The target was a restriction endonuclease from Cytophagales, possibly a single domain of it.

Target sequence: MTNKEAYKLISVLMDIQASAGTKLEHAKNQTLKNASAFIEAYNDKLEDLNIDYCSTDDKGNIIRTAQGHYLFTKDNQRALSKELKKFMDSDVIVPFEIVSTGDKKGLSEPLVEYLAQAGFVRERLRVV

Starting binder sequence: SRISDDFFEAAGELTSDDELYDLIDAFDIPDEDKQDVFEELEERYGAEEVFDRFPLFYLIYNPR

The two are predicted to dock like this:
Amino acid sequence: MTNKEAYKLISVLMDIQASAGTKLEHAKNQTLKNASAFIEAYNDKLEDLNIDYCSTDDKGNIIRTAQGHYLFTKDNQRALSKELKKFMDSDVIVPFEIVSTGDKKGLSEPLVEYLAQAGFVRERLRVV
Amino acid sequence: SRISDDFFEAAGELTSDDELYDLIDAFDIPDEDKQDVFEELEERYGAEEVFDRFPLFYLIYNPR
């Protein structure tokens, strides 16, 4: 599993509206709990990369937009994009256990297909 | 927005950050407008699609 795949799975799981007391809710909540160290390490890595490449003023202060976003020169943006791609394509920085479920209630077919590919939904019985 | 519809129509064909940055360069889009590019892409295609196609652009310019 790559960092990109891990982040996408977590984002999708956070958006799932699971009814209270269901197996779907349990699997979602346990997987997100197991992913907490990954989320922290992932966000720290992104912040470190932003800081490494962002523009600073003459005194070394970080330059920000009125909205609070980092500014980048063209060359630094390209370098940052390259480093982010390398990180995103790398093996997950802190592995976590996906707690799977057979409960698909309320999930669209495209979402079920994605979650099955990611290892969260068990779609087929094991061939004996 | 000063950014042409031709840019966003061409961007709809792209599936990588490298292609998107090349298109940004071809249209001479300055740094101060790149946030506006992100917001329009998100509006046209949705945040999940922008992350799937342009994850590095998403992570740099997503205000969240």

All structures and binding outcomes here were predicted by computer, not measured.

The first design changed the binder's Y to E at position 21, D to F at 31 and F to M at 51. Y21 had packed against target Q77 and S81, hydrogen bonding to S81; D31 had grazed target F72, T73 and K74; F51 had rested on target K4, Y7 and M88. Predicted binding was diminished, so the starting binder remained the reference, the best design so far. The mutant could not be placed reliably, and no single mutation could be blamed.

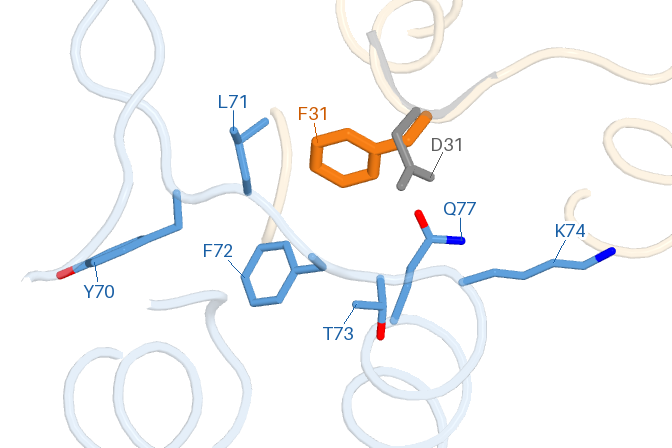
D to F at position 31, overlaid on the earlier pose near target F72, T73 and K74, with the old side chain gray, the new one orange and target residues blue. The close-ups each come from a single predicted structure, whose polar contacts are dashed; a bond that most other predictions lack is treated as absent in the text.

Next came Y to R at position 21 alone, replacing the ring beside target Q77 and S81. The variant was predicted to bind less strongly than the reference. Its placement was uncertain, but arginine would plausibly be repelled by nearby target R78.

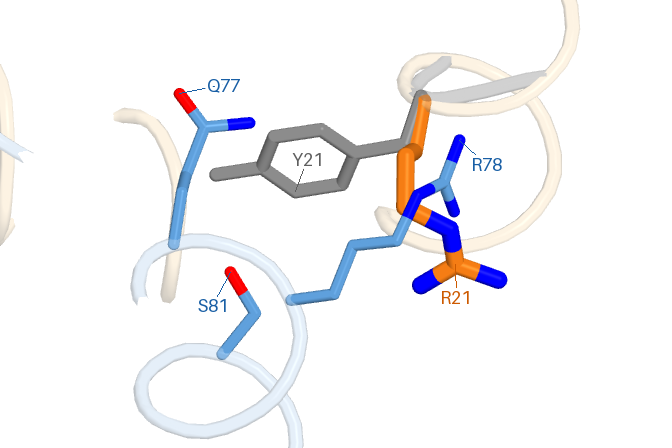
Y to R at position 21, overlaid on the earlier pose near target Q77, R78 and S81.

Y to L at position 61 replaced a tyrosine that packed against and hydrogen bonded to target Q77. With this mutation, modelled binding appeared diminished. No dependable pose emerged. Leucine has neither ring nor hydroxyl, and losing either could have mattered.

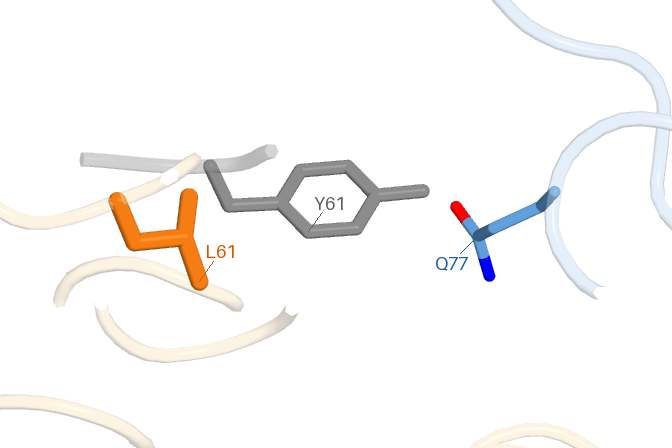
Y to L at position 61, with target Q77.

Another design combined K to Y at position 34, L to G at 56 and I to L at 60. K34 had touched target Q77, L56 target S81, L84 and K85, and I60 target F72 and L80. Predicted affinity went down, and the binding mode was unresolved. Glycine removes packing and tends to destabilize helices, making it a suspect, though it was not tested alone.

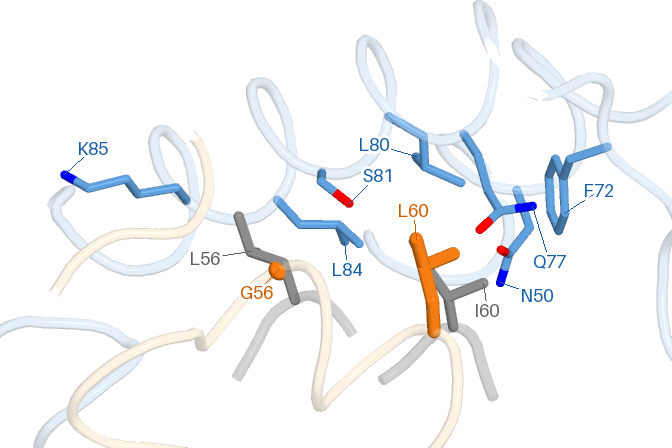
I to L at position 60 and L to G at 56, with target F72, L80, S81, L84 and K85.

E to Q at position 48 came with F to H at 51 and D to G at 52. E48 had brushed target K8 and V12, F51 had packed on target K4, Y7 and M88, and D52 had made a backbone hydrogen bond with target K4 and a salt bridge with K8. Computed binding was diminished. There was no trustworthy pose to inspect; losing acidic groups near K8, or a hydrophobic ring, may have contributed.

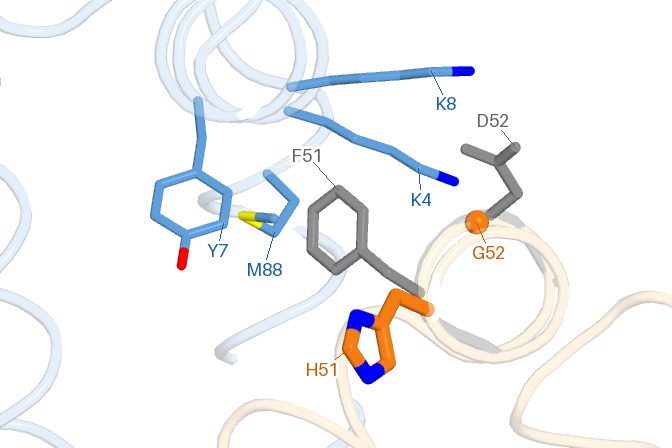
F to H at position 51 and D to G at 52, overlaid on the earlier pose near target K4, Y7, K8 and M88.

Y to S at position 21 shrank the residue lying on target Q77 and S81. The variant was predicted to bind about as strongly as the reference and was not kept. Serine hydrogen bonded to target Q77, and binder D22 gained a salt bridge with target K74, perhaps offsetting the lost packing.

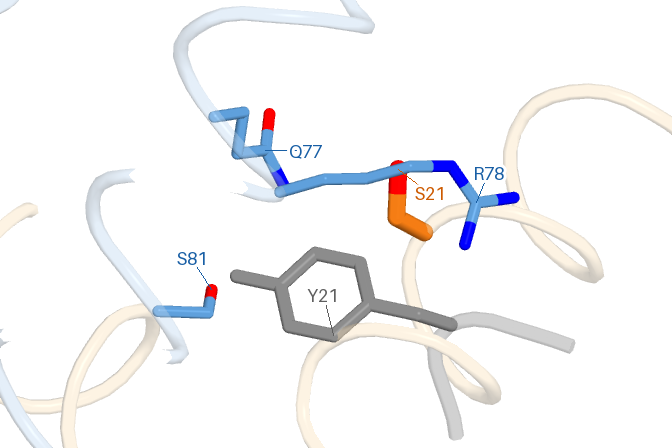
Y to S at position 21, with target Q77, R78 and S81.

L to E at position 56 altered the side chain against target S81, L84 and K85. Modelled binding appeared greatly enhanced, and this design became the reference. Glutamate packed on the same residues, so contacts alone did not explain the gain. Its methylene groups may have preserved packing while its charge complemented K85, although no salt bridge was seen.

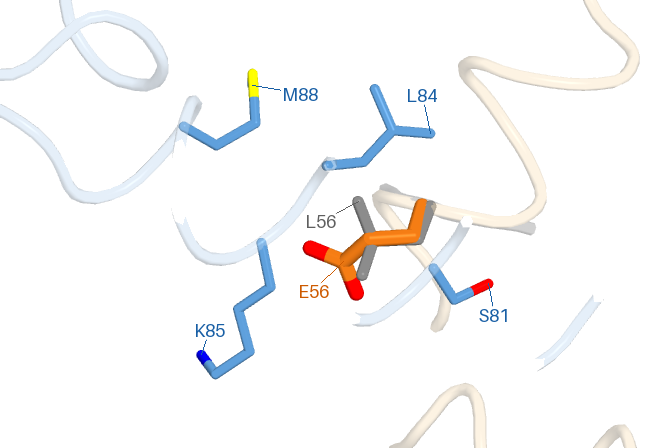
L to E at position 56, with target S81, L84, K85 and M88.

With E56 in place, E to D at position 48 shortened a residue that had no steady target contact. Predicted affinity stayed about the same, and E48 was retained. Aspartate lay near the like-charged target D15, and binder L59 left target Y7, apparently at little net cost.

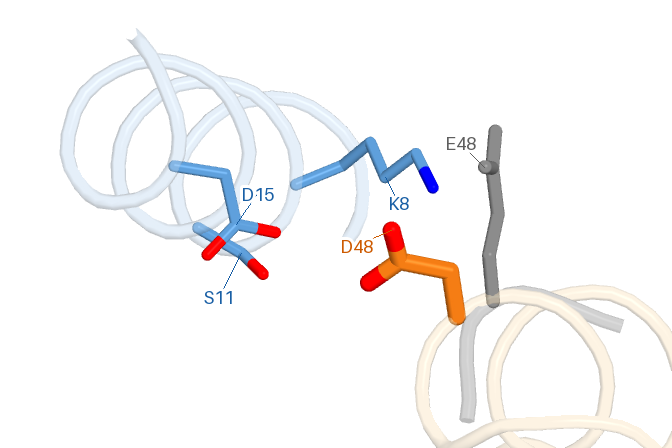
E to D at position 48, with target K8, S11 and D15.

The following design carried Y to H at position 21, E to R at 56 and Y to L at 61. Y21 had contacted target Q77, R78 and S81, E56 target S81, L84 and K85, and Y61 target Q77. Predicted binding was sharply diminished, with no reliable pose. Leucine at 61 had already been unfavorable alone, and a positive charge beside target K85 may have added to the loss.

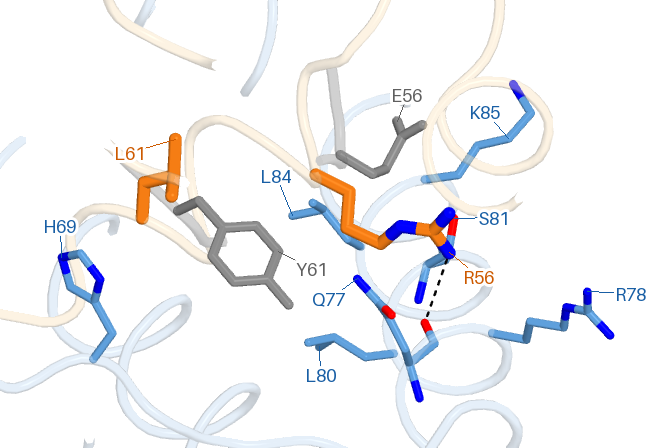
E to R at position 56 and Y to L at 61, with target Q77, S81, L84 and K85.

Y to K at position 21 replaced the tyrosine on target Q77, R78 and S81. The variant was predicted to bind far less strongly than the reference and could not be positioned with confidence. Since neutral serine had been tolerated and arginine had not, positive charge near R78 seemed a likelier cause than loss of the ring.

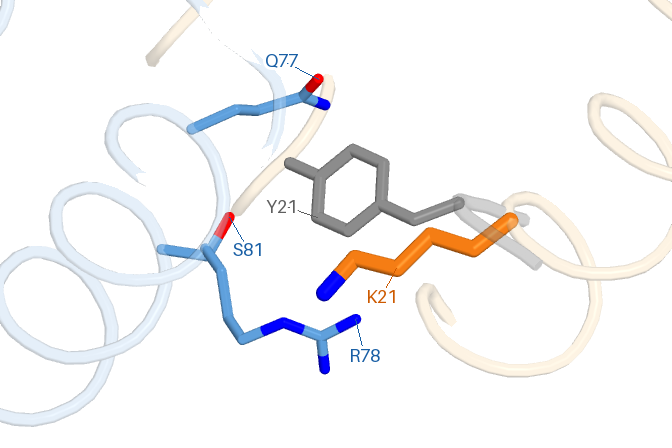
Y to K at position 21, with target Q77, R78 and S81.

Q to N at position 35 was joined by D to E at 52 and P to F at 55. Q35 had packed on target H69, D52 had paired with target K8, and P55 had skimmed target K4. Modelled binding appeared diminished. N35 added a hydrogen bond to H69, E52 kept the salt bridge, and F55 packed on target K4 and M88. However, binder F51 lost those same partners and E56 lost target L84, so the new ring may have displaced existing packing.

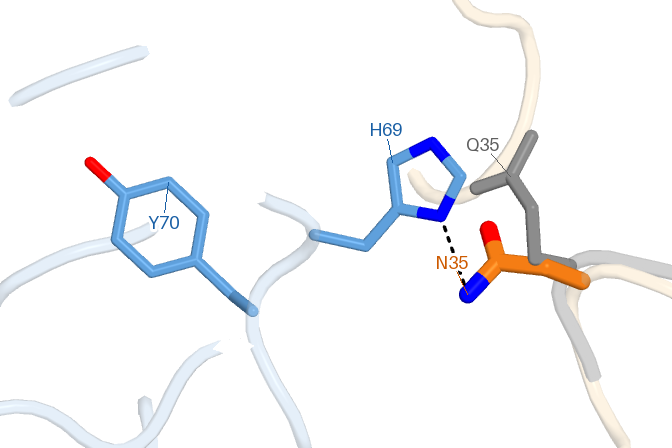
Q to N at position 35, with target H69 and Y70.

Next were Y to W at position 21, D to R at 31 and D to E at 52. Y21 had lain on target Q77, R78 and S81, D31 had grazed target L71 through K74, and D52 had paired with target K8. Predicted affinity fell steeply. W21 and E52 kept their predecessors' contacts, while R31 made only glancing ones and binder D25 stopped packing on target K74. Reversing a charge near K74 was a possible cause, but was not isolated.

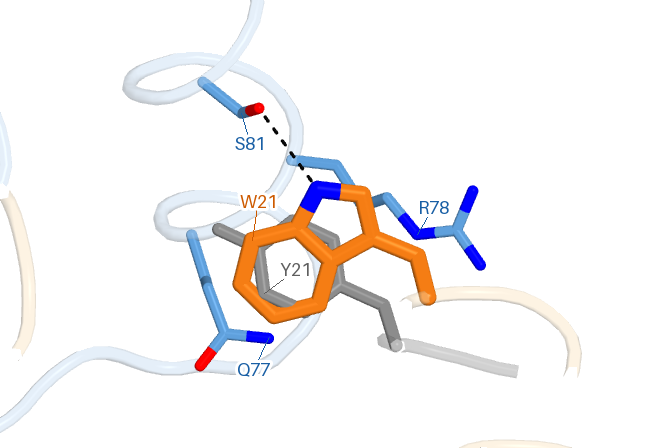
Y to W at position 21, with target Q77, R78 and S81.

One design brought together E to L at position 32, L to F at 59 and R to H at 64. E32 had lightly touched target L71, L59 had packed on target Y7 and M88, and R64 had brushed target Y7 and N43. Computed binding was diminished. Yet L32 packed on L71, F59 added target Y42, and H64 reached target L46. These added contacts did not account for the decline.

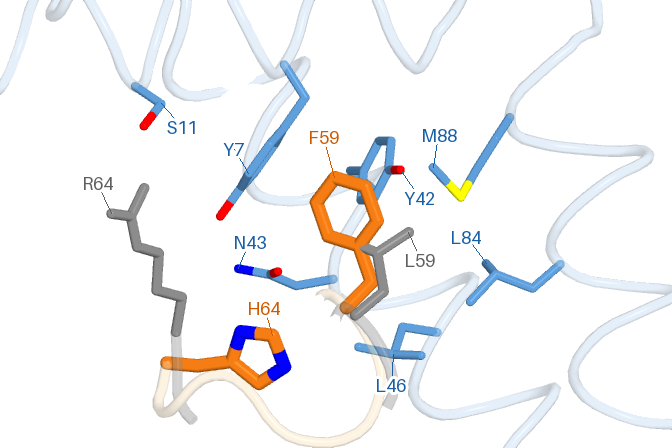
L to F at position 59 and R to H at 64, with target Y7, Y42, L46 and M88.

K to M at position 34 replaced a lysine that hydrogen bonded to the backbone of target F72. The variant was predicted to bind far more strongly and became the reference. Methionine only grazed target K74 and Q77, but binder I24 now packed on K74 and I29 made a backbone hydrogen bond with it. Removing a positive charge probably let this part of the binder settle around the target's lysine.

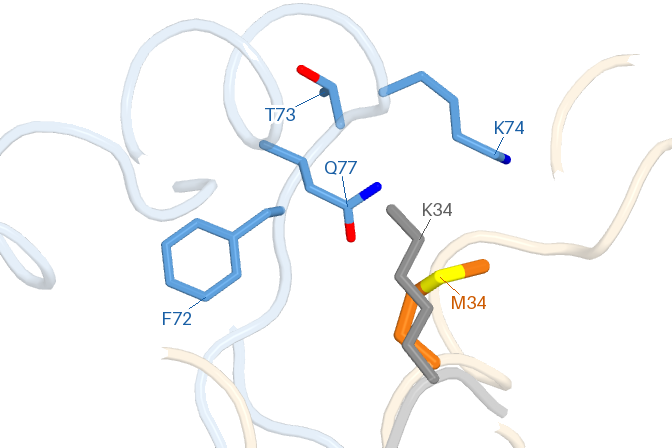
K to M at position 34, with target F72, T73, K74 and Q77.

On that background, Q to L at position 35 changed the residue against target H69. Modelled binding appeared diminished. Leucine packed on target Q67 and H69, while binder Y61 lost contact with target F72. That loss, or a poor match between leucine and these polar neighbors, may have been responsible.

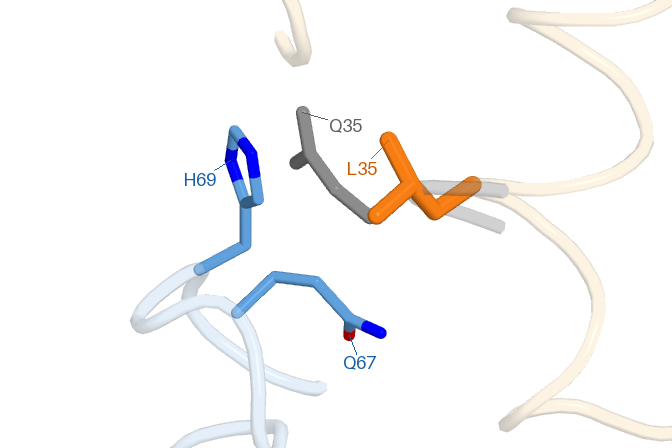
Q to L at position 35, with target Q67 and H69.

D to M at position 31 replaced an aspartate that by now packed on target F72 and T73 and formed a salt bridge with K74. Predicted affinity stayed about the same, leaving the reference unchanged. Methionine packed on target T73, K74 and Q77, and binder D25 took up a salt bridge with K74, while I24 and I29 lost their contacts there. The exchange seemed roughly even.

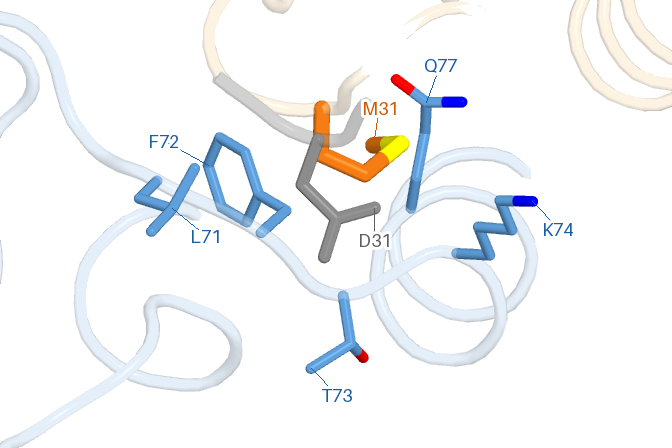
D to M at position 31, with target F72, T73, K74 and Q77.

D to M at position 31 was then combined with D to E at 36 and F to Y at 51. D31 had engaged target F72, T73 and K74, D36 had brushed target Q67, and F51 had packed on target Y7. Predicted binding was enhanced, and this design became the reference. M31 covered target F72, T73, K74 and Q77, and binder D18 and D25 gained salt bridges with target R78 and K74, respectively. E36 made no steady contact, and Y51 only skimmed target K4 and M88. Because M31 alone had been neutral, the other mutations probably contributed, perhaps indirectly.

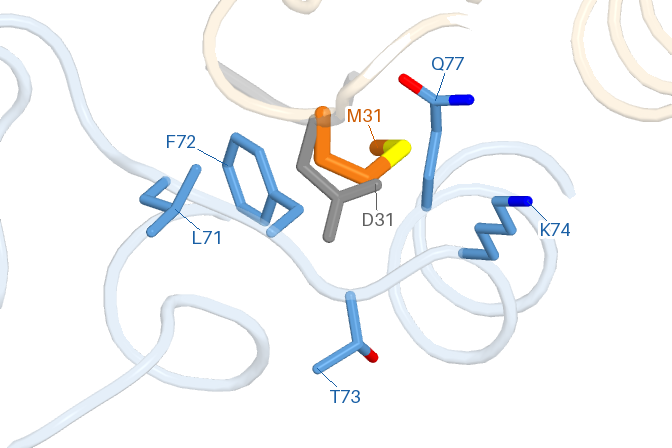
D to M at position 31, with target L71, F72, T73, K74 and Q77.

Another design changed D to Y at position 18, Y to R at 21 and D to E at 22. Both aspartates had formed salt bridges with target R78, and Y21 had packed on target Q77, R78 and S81. The variant was predicted to bind far less strongly than the reference. Y18 and E22 made no steady contact, and R21 sat close to R78. Attraction had likely given way to repulsion, though each mutation's share was unknown.

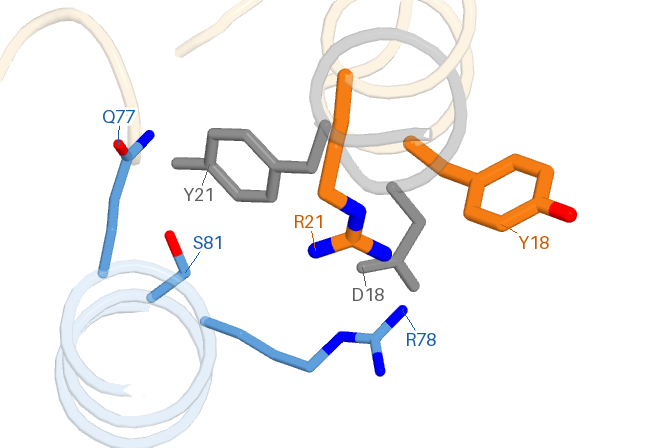
Y to R at position 21 and D to Y at 18, with target Q77, R78 and S81.

The best design overall carried D to M at position 31, K to M at 34, D to E at 36, F to Y at 51 and L to E at 56. Its interface was modelled with confidence, and it was predicted to bind far more strongly than the starting binder.

Final binder sequence: SRISDDFFEAAGELTSDDELYDLIDAFDIPMEDMQEVFEELEERYGAEEVYDRFPEFYLIYNPR

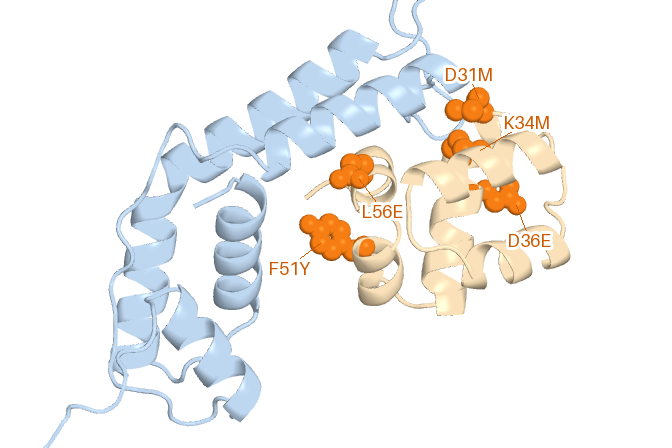
The final complex, with the target pale blue, the binder pale orange and the side chains that differ from the start as orange spheres.

The predictions favored a binder that met this target's basic residues with acidic or neutral side chains. Binder D18, D22, D25 and D28 supplied salt bridges to target K74 and R78. The large gains came from glutamate at position 56, beside target K85, and uncharged methionine at 34, near target K74.

Hydrophobic packing came from binder M31, L59 and I60 against target F72, L80, L84 and M88, although aspartate did about as well at 31. Target Q77 and S81 were best served by side chains able to hydrogen bond: tyrosine at binder position 61, and tyrosine or serine at 21. Glutamine was preferred to leucine at 35, against target H69.

The predictions argued against positive charge at binder positions 21 and 34 and, less certainly, at 31 and 56. They also disfavored leucine at 61 and gave no support to adding bulky rings at 55 or 59 merely to make more contacts.